User: The target is a putative quinol monooxygenase from Streptomyces.

Target sequence: MIAVLDARPGQEDAFRARIIELVREVRREPGCVTFTAYEARDVPGRFYLYEVYTDAAAFAAHLRTEHVHRFISAIPTLSTGGSSSLVQLDELPIA

Starting minibinder: MSDLDRALEILRKADPEAYENAKKIISNEEKGKIFRELLEDGVRKGYDPYYLIYVAKIAKAVLLR

A model of the two together, with the target as the first chain:
Amino acid sequence: MIAVLDARPGQEDAFRARIIELVREVRREPGCVTFTAYEARDVPGRFYLYEVYTDAAAFAAHLRTEHVHRFISAIPTLSTGGSSSLVQLDELPIA
Amino acid sequence: MSDLDRALEILRKADPEAYENAKKIISNEEKGKIFRELLEDGVRKGYDPYYLIYVAKIAKAVLLR
Repeated sequence: MIAVLDARPGQEDAFRARIIELVREVRREPGCVTFTAYEARDVPGRFYLYEVYTDAAAFAAHLRTEHVHRFISAIPTLSTGGSSSLVQLDELPIA
Repeated sequence: MSDLDRALEILRKADPEAYENAKKIISNEEKGKIFRELLEDGVRKGYDPYYLIYVAKIAKAVLLR
């Protein structure tokens, strides 16, 4: 899964700090396989989150955590919000 | 009024697309249970309506796979 999030103008540093904190906390979840965040080089304040969980139950557990709720609750203030894009991905079979 | 009914009403008023996604998922026996619990937990804990909208929008893409 890839999530694309844009900080509101003037909130880039605050949102970046929130994303860094989120990455640290999510990586401690037993069901988290991968959680890595990137900032677009040419678009400061545009972040890409690459996320992999072991299964649907692991993702549901992730959504129930306090740190996810805290992050999601901050989005309306720090991000353009409802324009978040979620891209579901299938891994290509590599021999 | 149940916590699930309260969650659905919040979604219906705030984001009709999220509401329609939630209705489809609620009917799924296996993944509908997980999703209903997420919505009820959000309402019970008094979470911001944006949390309910977020969960409803991602549930179709993630929980149905």

All structures and effects here come from prediction, not measurement, and real binding may differ.

The first trial is I34L+Y50F. Binder I34, in helix 3, only grazes target A60, while Y50, in helix 4, rests against target I72, I75 and P76. Does the pair improve predicted binding, or is it a liability?

Model: It improves predicted binding and becomes the baseline. L34 lies against target A56, A57 and A60, and F50 keeps the tyrosine's partners. Leucine may cover the alanine patch better, though the two replacements are not tested separately.

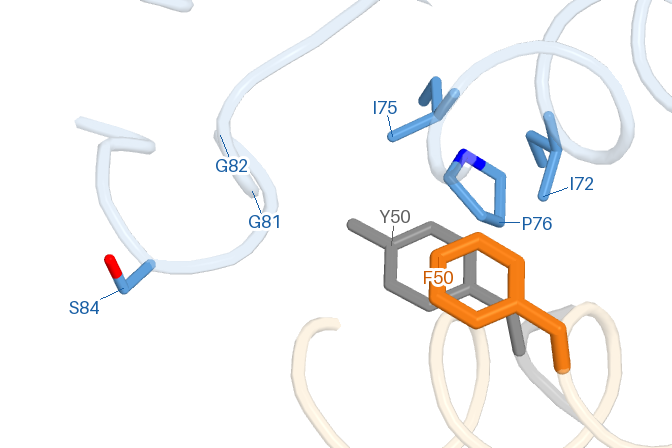
Y50F, with the old side chain gray, the new one orange and target residues, including I72, I75 and P76, blue. In every panel, a dashed line is a polar contact in that particular model; a bond that most other predictions lack is treated as absent in the text.

User: Binder L34 covers those alanines, and Y54, in helix 4, touches target I72, I75 and S83. So if I introduce L34F+Y54R, does binding go down?

Model: Yes, predicted binding drops sharply, and the baseline stays. No reliable bound arrangement emerges. Phenylalanine could crowd the alanines, or arginine could be a poor match for the isoleucines.

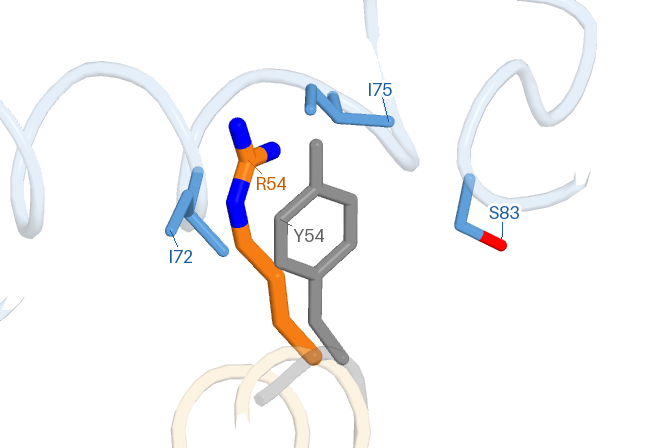
Y54R laid onto the earlier design's pose, beside target I72, I75 and S83.

User: Binder L38, in helix 3, contacts target A60, L63 and R64. Predict the consequence of L38E for target engagement.

Model: Probably no change in engagement, so L38 stays. E38 touches target L63 and forms a salt bridge with R64, while binder D41 loses its own. The binder shifts, bringing its F35 against target A56 and F59. Gains and losses may cancel.

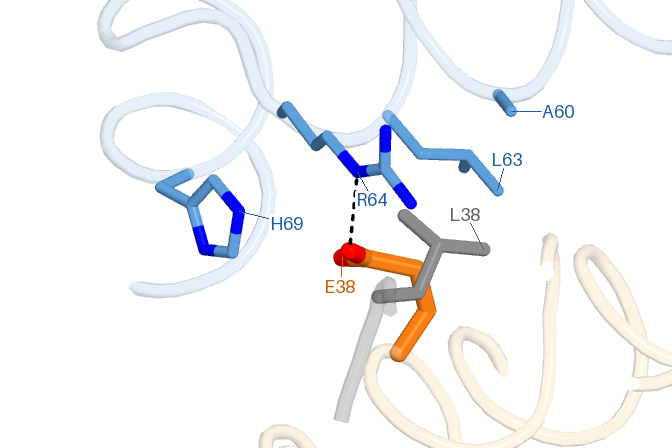
L38E near target A60, L63 and R64.

User: Binder Y47, in a loop, hydrogen-bonds to target E66 and leans on H69. Does Y47T impair binding to the target?

Model: No; predicted binding is left intact, and the baseline is unchanged. T47 touches and hydrogen-bonds to target H69, perhaps making up for the lost bond to E66. A salt bridge from binder R65 to target D90 also disappears.

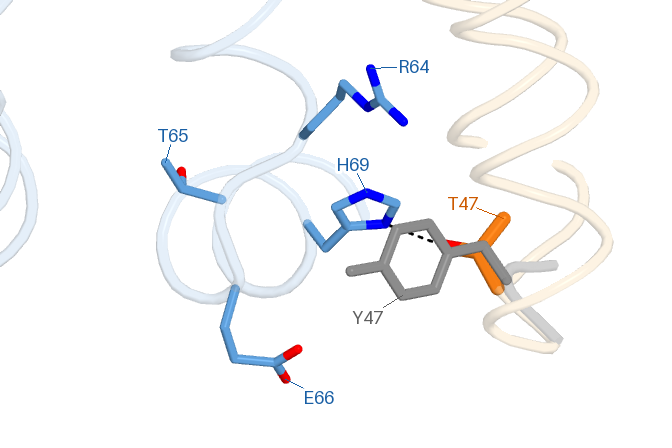
Y47T beside target E66 and H69.

User: Binder D41, in helix 3, forms a salt bridge with target R64, and Y47 meets target E66 and H69. Does D41Y+Y47N improve binding, or is it a liability?

Model: It's a predicted liability and is set aside. The binder cannot be placed with confidence, so contacts offer no explanation. A bulky ring may fit poorly beside target R64, but either replacement could be responsible.

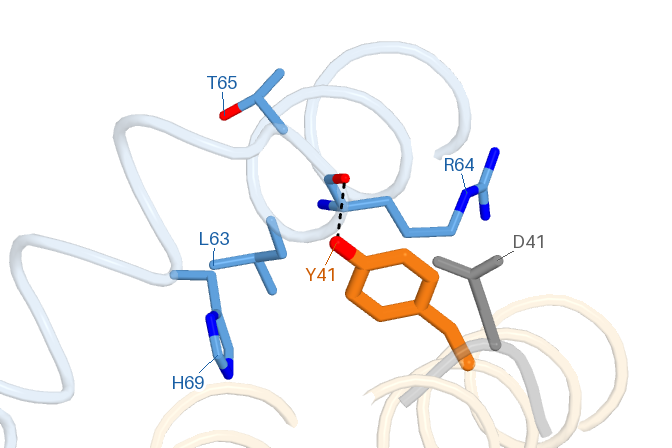
D41Y near target L63, R64, T65 and H69.

User: Binder V55, in helix 4, just brushes target L63. So if I introduce V55F, does binding go down?

Model: Yes, it is expected to fall steeply, so V55 stays. There is no dependable model of the complex. A phenyl ring probably needs more room than this position offers: light contact need not mean an empty pocket.

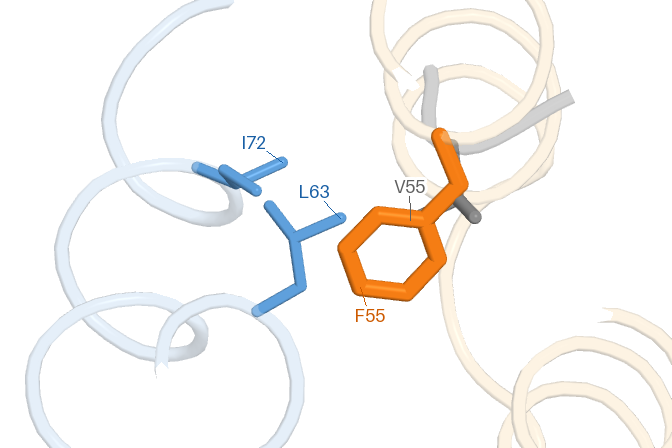
V55F beside target L63 and I72.

User: Binder L38 still sits against target A60, L63 and R64. Predict the consequence of L38I for target engagement.

Model: Probably much stronger engagement, and this becomes the baseline. I38 has the same partners, and binder I58 loses touch with target L63, so the contacts do not explain the gain. Isoleucine branches closer to the backbone, which may suit the shape of this surface.

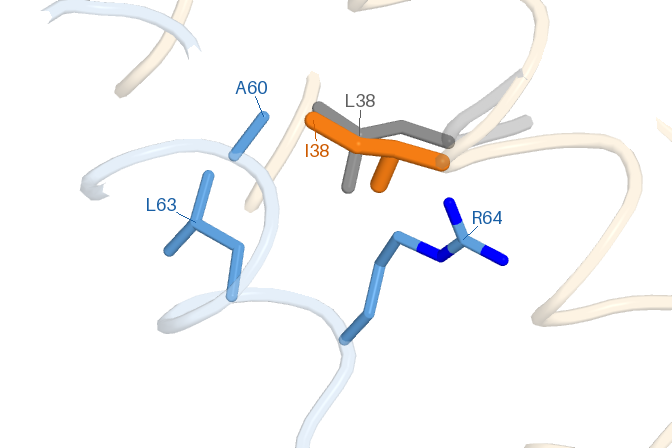
L38I with target A60, L63 and R64.

User: In helix 4, binder F50 touches target I72, I75, P76 and G82, and K57 touches target S83. Does F50Q+K57R impair binding?

Model: Yes, modelled binding is impaired, and the pair is dropped. Q50 retains only target P76, R57 finds no stable partner, and binder D48 loses its hydrogen bond to target S73. Removing the ring from a hydrophobic patch is a plausible cause, though it is not isolated.

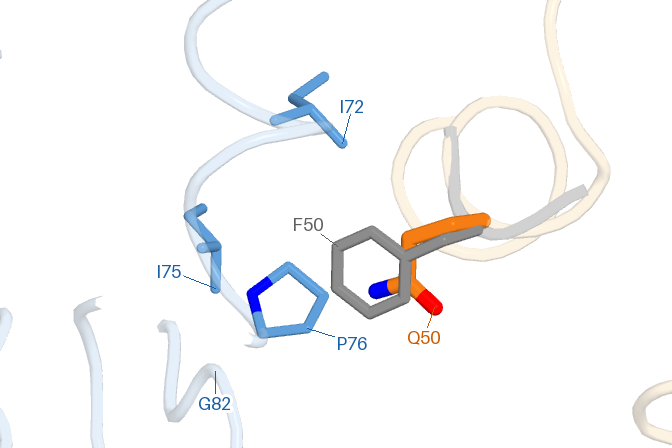
F50Q beside target I72, I75, P76 and G82.

User: In helix 3, binder D41 pairs with the charge of target R64, and binder K45 hydrogen-bonds to that residue's backbone. Does D41L+K45I improve binding, or is it a liability?

Model: It's a major liability in the prediction, so the baseline holds. No trustworthy placement results. Neither new side chain can form hydrogen bonds, which may leave target R64 short of polar partners.

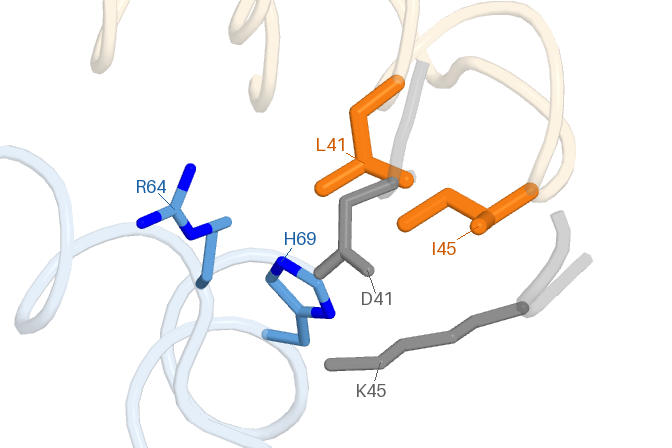
D41L+K45I near target R64 and H69.

User: Binder R44, in helix 3, lies near the like charge of target R64, and Y54 touches target I72, I75, G82 and S83. So if I introduce R44E+Y54H, does binding go down?

Model: Yes, computed binding drops, and neither is kept. E44 makes no lasting target contact, H54 touches only target I72, and binder I58 regains target L63. Removing the apparent repulsion brings no net benefit, and the contacts do not settle which replacement is costly.

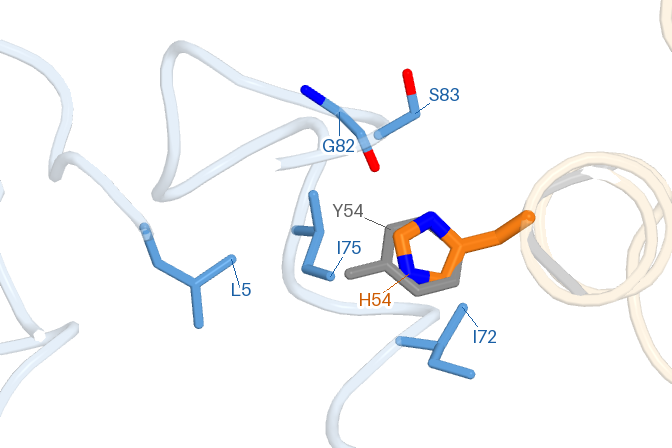
Y54H with target I72, I75, G82 and S83.

User: Binder Y54 has those same partners, and K57 rests on target S83. Predict the consequence of Y54E+K57R for target engagement.

Model: Probably stronger engagement, making this the baseline. E54 touches only target I72, but R57 hydrogen-bonds to the side chain and backbone of target S84, on a strand. Binder I58 also regains target L63. The new bonds may outweigh the lost packing. Since R57 has no stable partner in F50Q+K57R, its value seems to depend on its neighbours.

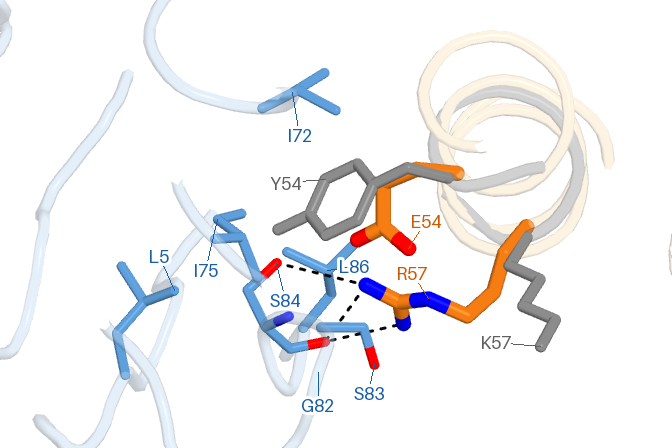
Y54E+K57R near target I72, S83, S84 and L86.

User: Binder I58, in helix 4, nestles against target F59, L63 and L86. Does I58L impair binding?

Model: No; binding is predicted to stay about level, and I58 remains. L58 keeps only target L86, but binder V55 now meets target L63, and binder L63 meets target A56. These gains may offset the losses, which include binder K45's bond to target R64.

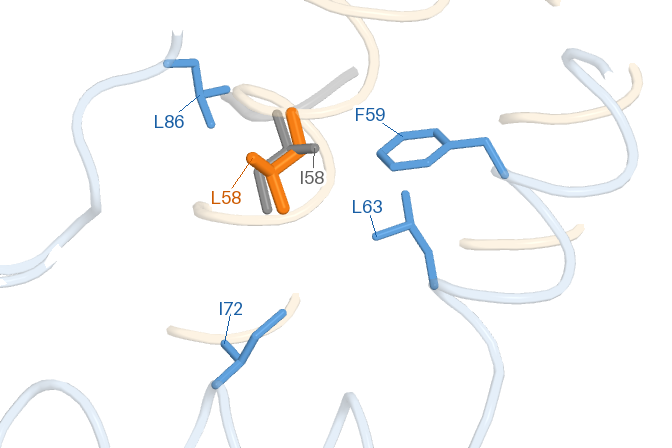
I58L among target F59, L63, I72 and L86.

User: Binder F50 lies on target I72, I75 and P76. Does going back with F50Y improve binding, or is it a liability?

Model: Neither; it's predicted to be neutral, so F50 stays. Y50 keeps those partners and adds a hydrogen bond to the backbone of target G82. The ring seems to matter more than the hydroxyl, whose bond may only repay the cost of shedding water.

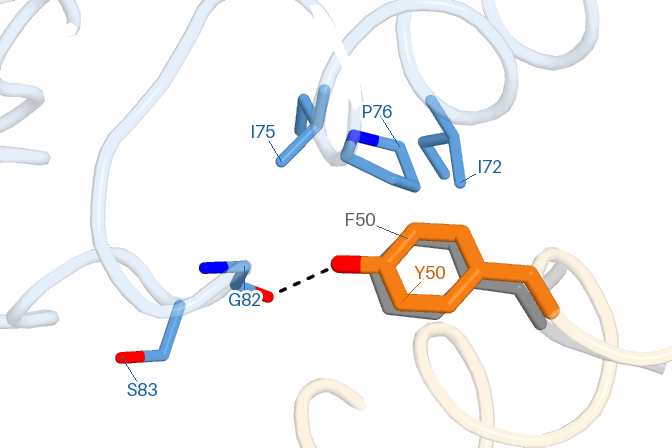
F50Y beside target I72, I75, P76 and G82.

User: Binder L34 covers target A56, A57 and A60, and D41 has its salt bridge to target R64. So if I introduce L34E+D41N, does binding go down?

Model: Yes, it drops in the prediction, and the baseline stands. E34 reaches only target A60. N41 still touches target R64 and bonds to its backbone, while binder K45 and D48 lose hydrogen bonds. A charge on the nonpolar alanine patch is a likely cost, though both replacements may contribute.

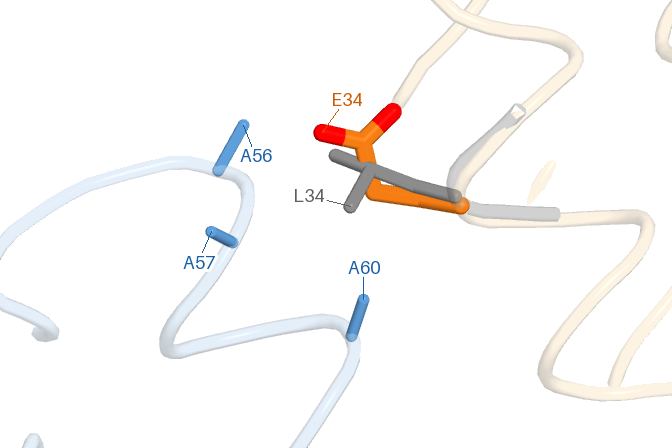
L34E with target A56, A57 and A60.

User: Binder I25, in helix 2, has no consistent contact with the target. Predict the consequence of I25V for target engagement.

Model: Probably stronger engagement, and it joins the baseline. V25 has no regular target partner either, and binder A61 loses contact with target L86, so the interface does not explain the result. The smaller side chain might alter how the binder's helices settle together.

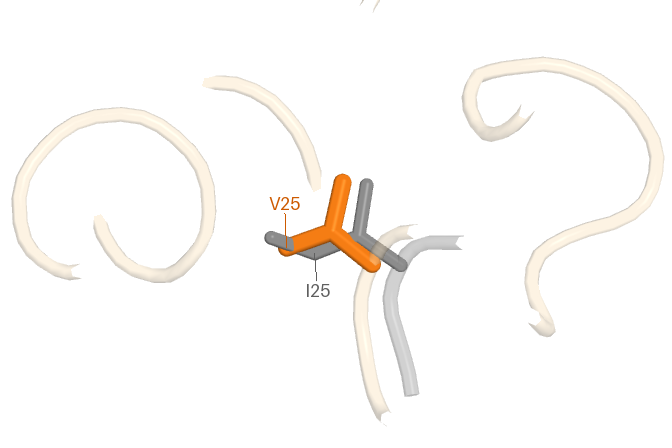
I25V, with no target residue close enough to draw.

User: Binder D41 still touches target R64 and pairs with its charge. Does D41Q impair binding?

Model: No; expected binding is left intact, and D41 is retained. Q41 touches target R64 and hydrogen-bonds to its backbone, while binder D48 loses its bonds to target H69 and S73. A neutral polar contact can apparently stand in for the salt bridge.

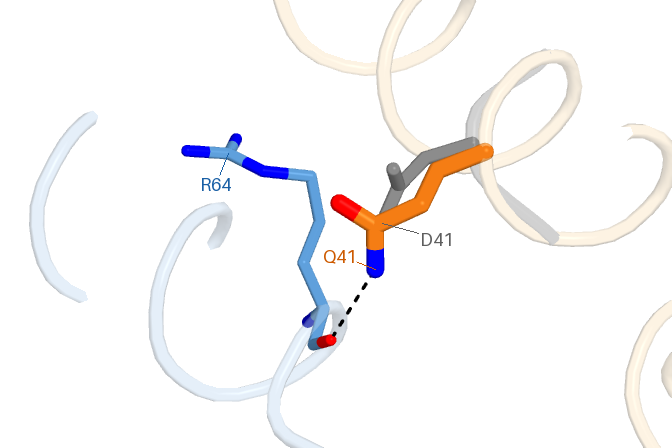
D41Q beside target R64.

User: Which design comes out best, and what does this target want from a binder?

Model: The best carries I25V+I34L+L38I+Y50F+Y54E+K57R. It is predicted to bind far better than the start, with a confidently modelled interface.

Final sequence: MSDLDRALEILRKADPEAYENAKKVISNEEKGKLFREILEDGVRKGYDPFYLIEVARIAKAVLLR

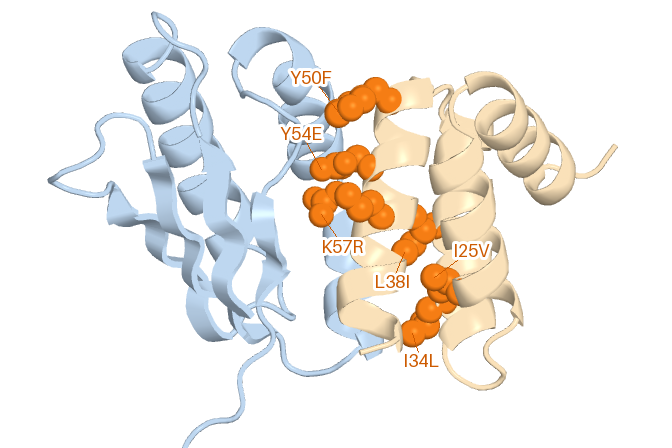
The whole final complex, with the target pale blue, the binder pale orange and side chains that differ from the start as orange spheres.

The predictions favor a closely fitted hydrophobic centre: binder L34 on the target's alanine patch, I38 against target A60, L63 and R64, and I58 against target F59, L63 and L86. They also favor an aromatic ring, F or Y, at binder position 50, over target I72, I75 and P76. Binder Y51 and V62 make further contacts but are untested.

Around that centre, they favor polar partners: D or Q at binder position 41 for target R64, and Y or T at 47 near target H69. Binder E54 and R57 are favored together, with R57 bonding to target S83 in the final model. Away from the interface, valine is preferred at binder position 25.

The predictions argue against phenylalanine at binder position 55. Less certainly, because the evidence comes from paired replacements, they discourage a ring or charge at 34, glutamine at 50, arginine or histidine at 54, and hydrophobic side chains at 41 and 45.